The target was a DUF669 domain-containing protein.

Target sequence: MNLADLDEKYMKVEPARGGRYEPLPDGKYVCRLERAEVRKNKGNDGKHLFLVLVVDEGTMKGRRVYHNRVIADNEKALAWLKNDLLAIGYNDYVSKLESLVGKCVGTRVRVTLKTTTNPGDGKKSQVVYLDPVRGR

Starting binder sequence: DFDPDNPYAIPLDGDRYIYIAYDPDTDSITLLYYAPDGDVFSFTFPADPDDDYDYDIDTFIDYFLDLIREYDRELRRR

Predicted starting complex, target first:
Amino acid sequence: MNLADLDEKYMKVEPARGGRYEPLPDGKYVCRLERAEVRKNKGNDGKHLFLVLVVDEGTMKGRRVYHNRVIADNEKALAWLKNDLLAIGYNDYVSKLESLVGKCVGTRVRVTLKTTTNPGDGKKSQVVYLDPVRGR
Amino acid sequence: DFDPDNPYAIPLDGDRYIYIAYDPDTDSITLLYYAPDGDVFSFTFPADPDDDYDYDIDTFIDYFLDLIREYDRELRRR
């Protein structure tokens, strides 16, 4: 292989990013909403909120969080759905959500990853919270 | 934690896992997956959804697996 044959492609590629083995650490990340959809559940006729949030600043810039929130007739579930929707700038009826949520794309969202400790065996996992960003 | 013998992680192929977290502050369960490139997937649903009788954790795990597989296909096409 003559290395000169690679130059045109080489100059156009983006460098690979590191961090493929490092999970996103606990913390608060300013993200930008890249996608927002209502999707059907598998195995029932229910639906859930599907969000793609991209870290937009700092050393973790470019990392994606694919966040899903169930839509259920449960007071706590509706309260957390409302928290997520307000965080992305949606403040309308849930009946309009499927047609309008895509208009929230581009909104800045503060995403928190927080480690929880499971009481049964002390193992740790993360949960995801969304909040509005001041000055969107 | 879904595994009856060790319910806090579901093994996938290789060294990959779906993690299950219970959050007592929200009474919810979160499924979490770390992709090899550092992207994060989550799916959060109530732990006790008395008014949704079609609701079970296995259904959401199967959907979450399909999301992860869709992501893997899209990543390869980039």

All structures and binding effects here were inferred by computation rather than observed.

Variant L67P gave a large loss in predicted affinity. Leu67, in the binder's helix, had rested against target Phe50, whereas proline found no stable partner, and nearby binder Tyr63 lost its hydrogen bond and packing with target His48. Proline lacks the amide hydrogen that a helix needs, so the edit probably disturbed the backbone too. The starting design remained the template, the best design so far and the basis for further edits.

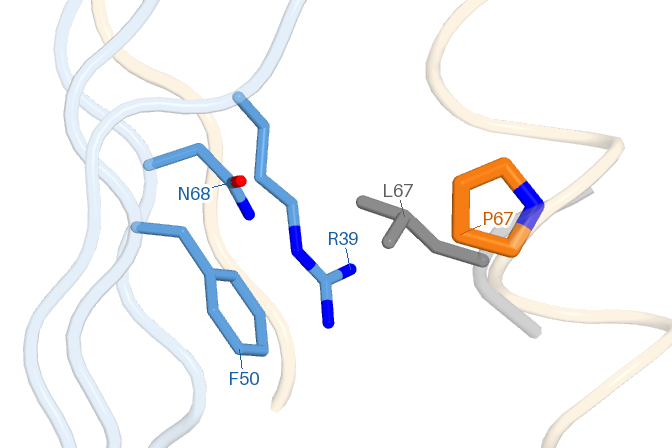
L67P beside target Arg39, Phe50 and Asn68, with the old side chain in gray, the new one in orange and target residues in blue. Dashes in these pictures mark polar contacts in a single prediction; some don't hold up in repeat predictions, and the text doesn't count them.

Judged against the template, L32V conferred no real change in predicted binding. Leu32, on the binder's third strand, had packed against target Gln126, which the shorter valine only grazed. Valine suits strands well, which may have offset its reduced reach. The edit was not kept.

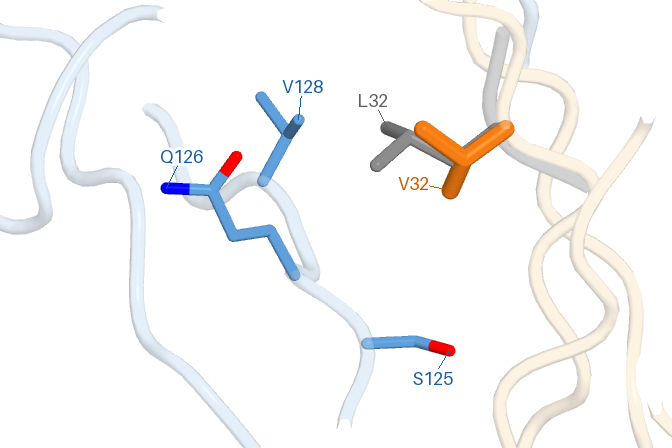
L32V with target Ser125, Gln126 and Val128.

With the template as the baseline, Y19N raised predicted affinity. On the binder's second strand, Tyr19 had hardly met target Ser125, while asparagine settled against it. A compact polar side chain plausibly fitted beside the small serine better than an aromatic ring did. This variant became the template.

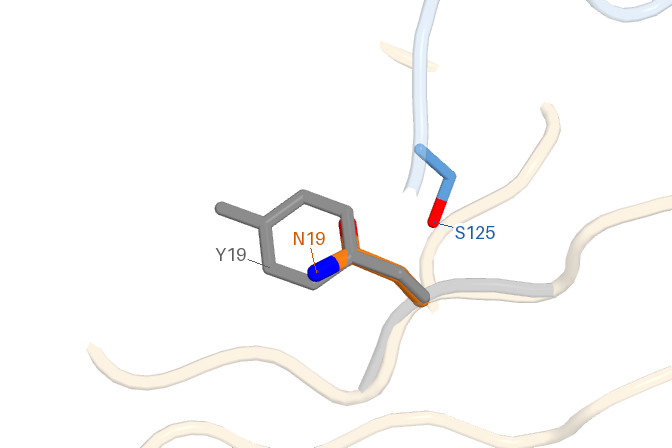
Y19N next to target Ser125.

Variant D54P came out about level in predicted affinity. Asp54, in a binder loop, had only brushed target Asp73, and proline made no lasting contact, so there seemed to be little at stake. The template stayed as it was.

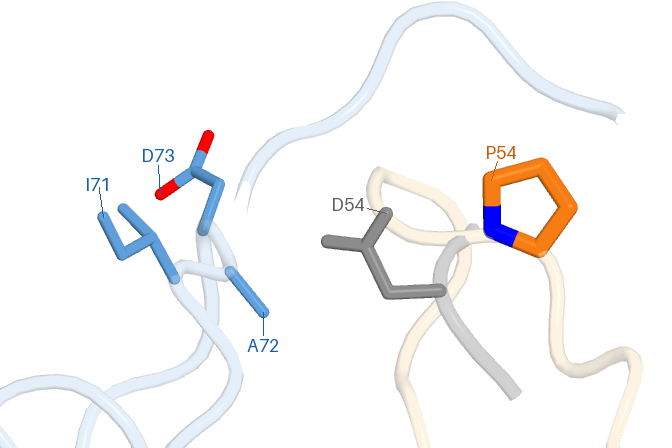
D54P near target Ile71, Ala72 and Asp73.

Compared with the template, Y63I left modelled binding essentially unchanged. In this template, Tyr63 on the binder's helix lay only loosely against target Lys40 and Lys42, while isoleucine packed against target Asn41 and Lys42. This polar stretch apparently accepted either side chain, and tyrosine was retained.

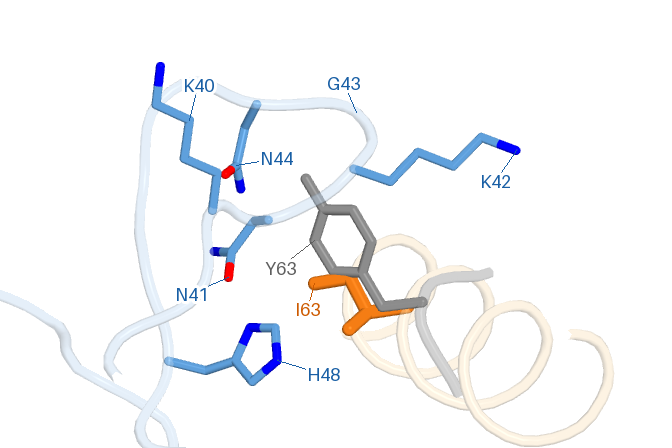
Y63I with target Lys40 through Asn44 and His48.

Relative to the template, F41L increased predicted affinity. The position lay on the binder's fourth strand, which paired with a target strand through backbone hydrogen bonds. Both side chains leaned on target Tyr66, but with leucine, binder Ser42 added a hydrogen bond to that residue's backbone, and binder Phe43 and Pro46 closed on target Val70. The smaller side chain may have let the strands sit together more snugly, outweighing losses such as the salt bridge from binder Asp27 to target Lys76. F41L joined Y19N in the template.

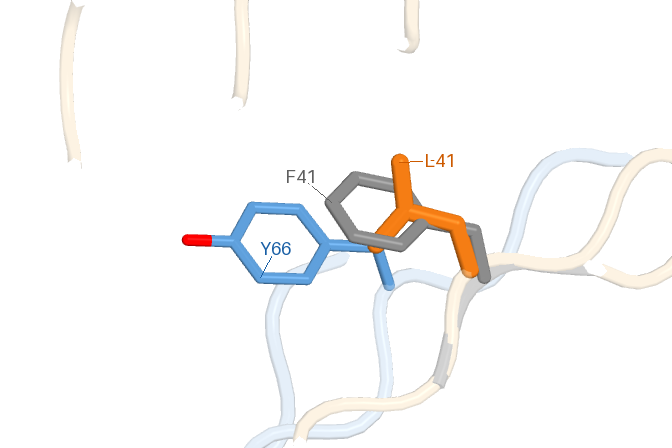
F41L beside target Tyr66.

Variant P36D was predicted to bind about as well as the template. Proline and aspartate at this binder loop position made the same backbone hydrogen bond to target Tyr21, which likely explained why the side chain mattered little. The template kept its proline.

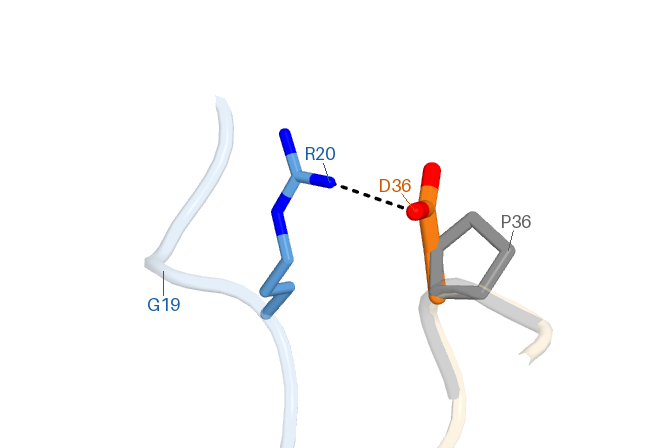
P36D near target Gly19 and Arg20.

Judged against the template, D15G/F43L/Y71E conferred greatly diminished predicted binding. Glycine removed the salt bridge from binder loop residue Asp15 to target Arg20. On the pairing strand, binder Phe43 had covered target His48, Asn68 and Val70, of which leucine reached only Asn68. In the helix, binder Glu71 kept tyrosine's contact with target Tyr66 and added a hydrogen bond. The lost charge pair and aromatic surface were both plausible causes, but the edits were not tested separately. All were discarded.

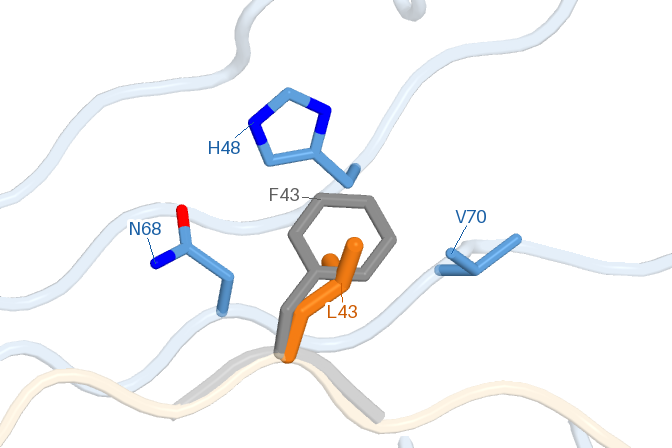
The F43L edit with target His48, Asn68 and Val70.

With the template as the reference, D37Y kept predicted affinity at baseline. Binder loop residue Asp37 had lain against target Tyr21. Tyrosine instead skimmed target Arg63, and binder Pro36 lost its backbone bond to target Tyr21, suggesting that this loop had some freedom in how it met the target. The edit was not adopted.

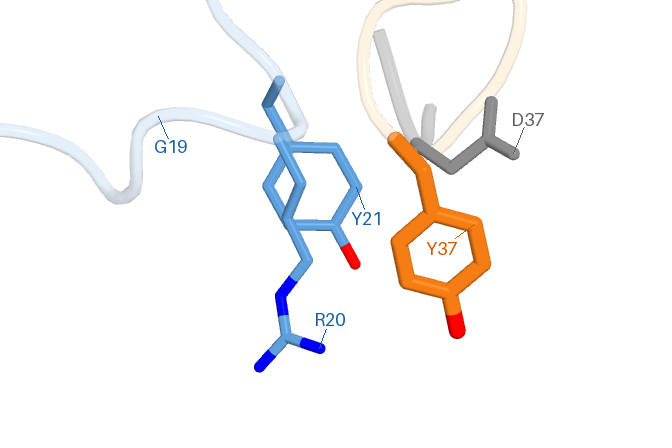
D37Y with target Gly19, Arg20 and Tyr21.

Variant T26N brought a loss in predicted affinity. Asparagine in this binder loop preserved threonine's contact with target Trp80 and even added a hydrogen bond to target Tyr129. Elsewhere, however, binder Pro46 came away from target Val70 and Ala72, and binder Tyr63 lost its bond to the backbone of target Lys40. The local gain may have come at the cost of the overall fit, and threonine stayed.

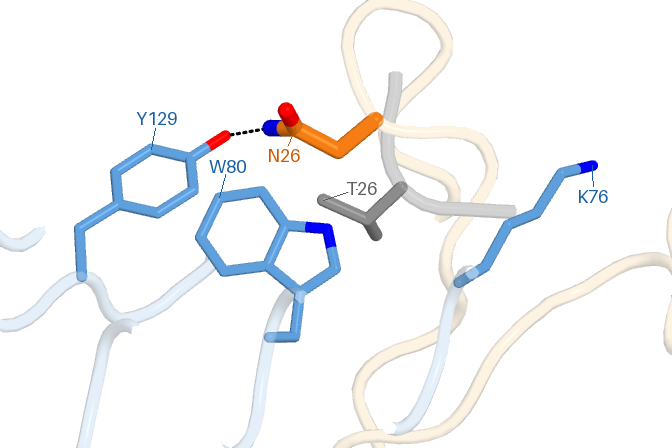
T26N among target Lys76, Trp80 and Tyr129.

Set against the template, G38L/F45M/E70I showed far weaker predicted binding. On the binder's pairing strand, Gly38 had made a backbone hydrogen bond to target Arg63 and Phe45 had rested on target Val70, while Glu70 in the binder's helix had formed a salt bridge with target Arg39. The variant could not be placed reliably on the target, so its contacts were unknown. Crowding, poorer packing and the missing charge could each have contributed. None of the edits was kept.

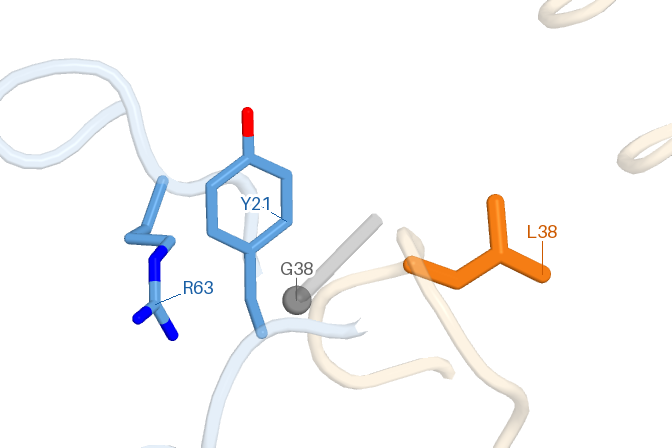
G38L near target Tyr21 and Arg63, with the variant laid onto the earlier design's pose.

With the template as the baseline, V40F sharply lowered predicted affinity. Binder Val40, on the pairing strand, had touched target Leu24 while its backbone bonded to target Arg64 and Tyr66. Phenylalanine kept those bonds and reached target Val65, Leu113, Gln126 and Val128 instead, but binder Ser42 lost the hydrogen bond gained with F41L. Despite its wider contacts, the ring was probably too bulky for this site. Valine was retained.

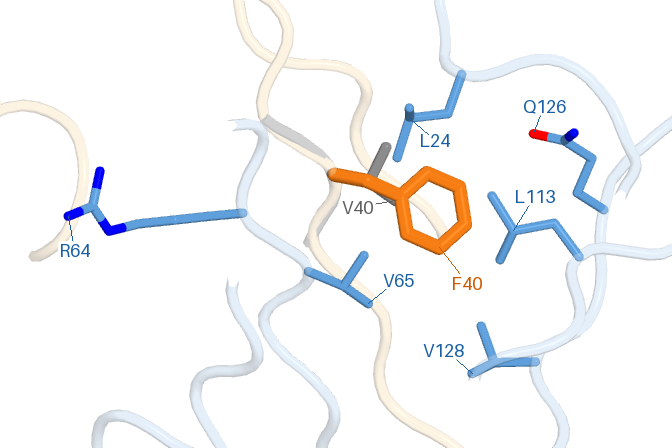
V40F amid target Leu24, Arg64, Val65, Leu113, Gln126 and Val128.

Variant E70I, now made alone, produced a loss in predicted affinity. Isoleucine could not replace the salt bridge from binder Glu70 to target Arg39 and scarcely reached that residue, which suggested that the charge pair was useful. The drop was smaller than for G38L/F45M/E70I, implying that one or both strand edits had added to that loss. The template was unchanged.

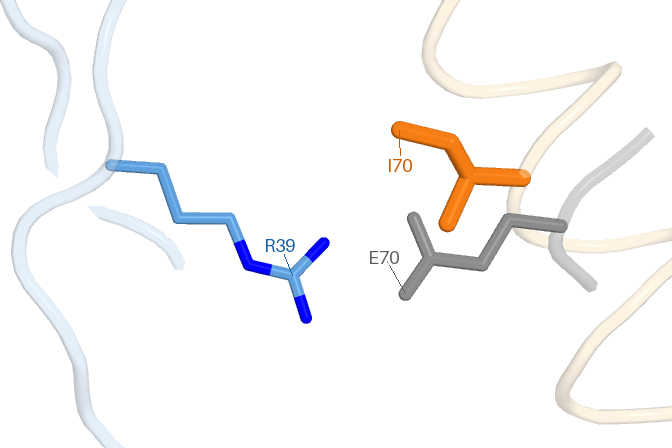
E70I beside target Arg39.

Judged against the template, D23M conferred no clear change in computed binding. Asp23, on the binder's second strand, had packed against target Val127 and hydrogen-bonded to target Tyr129. Methionine kept only the packing, and its hydrophobic match with valine perhaps compensated for the missing bond. Aspartate stayed.

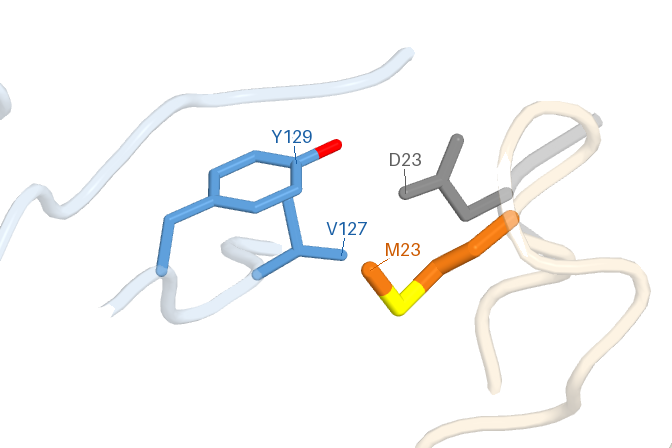
D23M with target Val127 and Tyr129.

Relative to the template, L41E/Y63E/L67A cut predicted affinity severely. Binder Leu41 had packed against target Tyr66, binder Tyr63 had engaged target Lys40, Asn41, Lys42 and His48, and binder Leu67 had lightly touched target Arg39 and Asn68. No dependable bound arrangement emerged for the variant. Placing charges at packing positions while trimming the helix's hydrophobic face may have been too disruptive, though no single edit could be blamed. The variant was dropped.

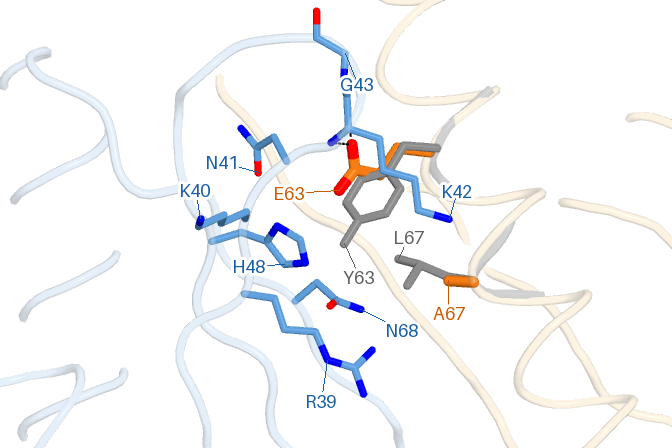
Y63E and L67A with target Arg39 through Gly43, His48 and Asn68.

Variant P36D/D37N/L67I gave a gain in predicted affinity. In the binder loop, Asp36 kept the backbone bond to target Tyr21, while Asn37 touched that residue more lightly than aspartate had. In the binder helix, Ile67 packed against target His48 and Asn68, where leucine had made only glancing contacts. That packing was an appealing explanation, especially as P36D alone had been neutral, but neither D37N nor L67I was isolated. All three edits entered the template.

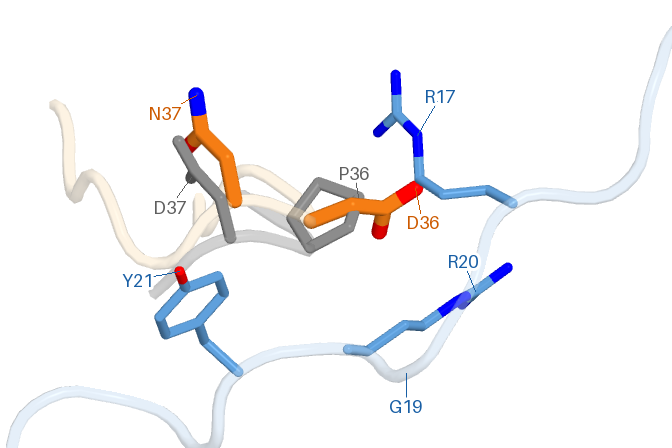
P36D and D37N near target Arg17, Gly19, Arg20 and Tyr21.

Compared with the new template, Y53F made no appreciable difference to predicted binding. Neither ring at this binder loop position held a contact with the target, so the hydroxyl presumably contributed little. The edit was left out.

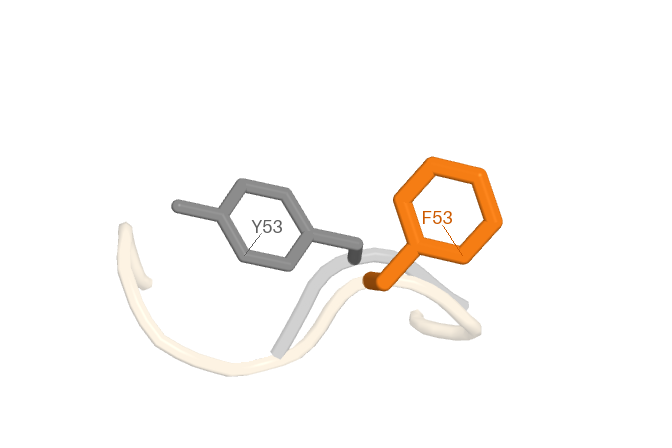
Y53F, with no target residue close enough to be drawn.

With the template as the reference, Y17E held predicted affinity at baseline. Tyr17, on the binder's second strand, had no consistent target partner, and glutamate only just reached target Lys123. The opposite charges formed no salt bridge, which may have been why nothing was gained. Tyrosine remained.

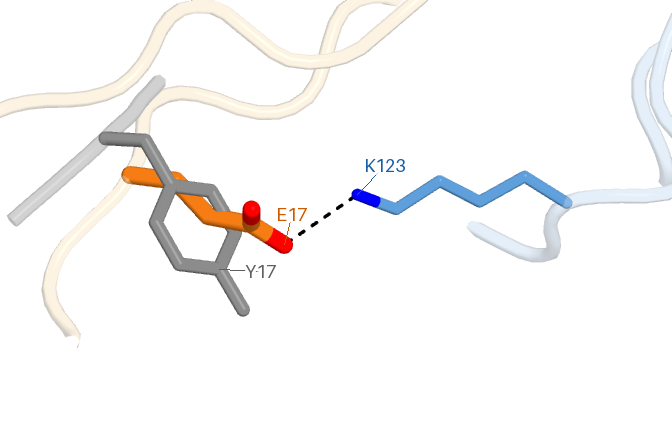
Y17E near target Lys123.

Variant Y8G roughly matched the template in predicted affinity. Binder loop residue Tyr8 had packed against target Asn118 and Asp121 and bonded to the backbone of target Pro119. Glycine lost all of this, but binder Asp5 and Asn6 picked up target Gly120, and binder Pro7 met target Asn118. The loop seemed to compensate by rearranging, and the edit was not kept.

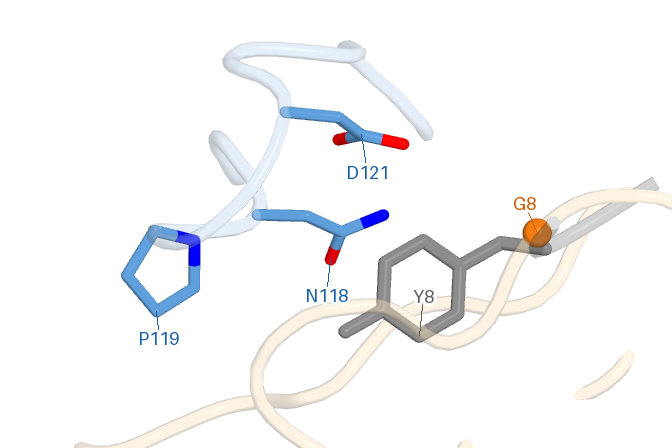
Y8G with target Asn118, Pro119 and Asp121.

The best design overall carried Y19N/P36D/D37N/F41L/L67I and was predicted to bind far better than the starting design, with a confidently modelled interface.

Final binder sequence: DFDPDNPYAIPLDGDRYINIAYDPDTDSITLLYYADNGDVLSFTFPADPDDDYDYDIDTFIDYFLDIIREYDRELRRR

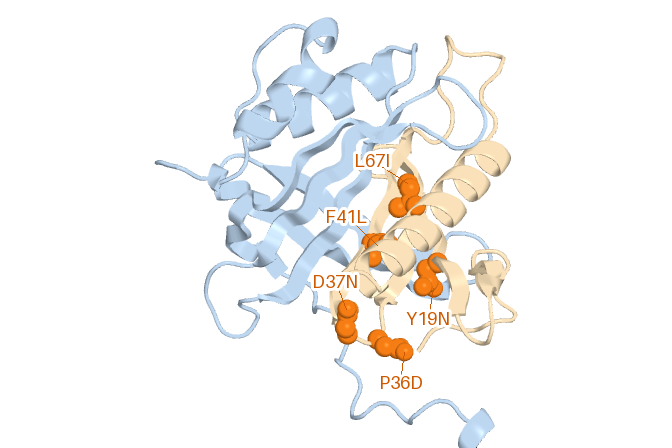
The whole final complex, with the target in pale blue, the binder in pale orange and the side chains that differ from the start as orange spheres.

Taken together, the predictions favored a binder whose residues 40 to 44 paired, backbone to backbone, with the target strand from Arg64 to Val70. Side chain size mattered along that pairing: binder position 40 strongly preferred valine to phenylalanine, and position 41 preferred leucine to phenylalanine against target Tyr66. The best design also kept Gly38, and kept Phe43 and Phe45 over target Val70, although these binder residues were only ever changed in combinations.

Around that strand, the predictions favored asparagine at binder position 19 and threonine at 26, beside target Trp80. On the binder's helix, they supported an aliphatic residue at 67, with isoleucine in the best design, and an acidic residue near target Arg39. Binder Glu70 supplied that charge when it was tested, while in the final model binder Glu74 paired with target Arg35 and Arg39. Binder positions 8, 17, 23, 32, 36, 37, 53, 54 and 63 each tolerated the substitution tried there alone.

The changes to avoid in the binder, as far as the predictions went, were proline at helix position 67, a bulky ring at 40, asparagine at 26 and a hydrophobic replacement for Glu70. Acidic residues at 41 and 63 together with alanine at 67 also fared badly. A new local contact was no guarantee of better predicted binding, and had to be weighed against the fit of the whole pairing strand.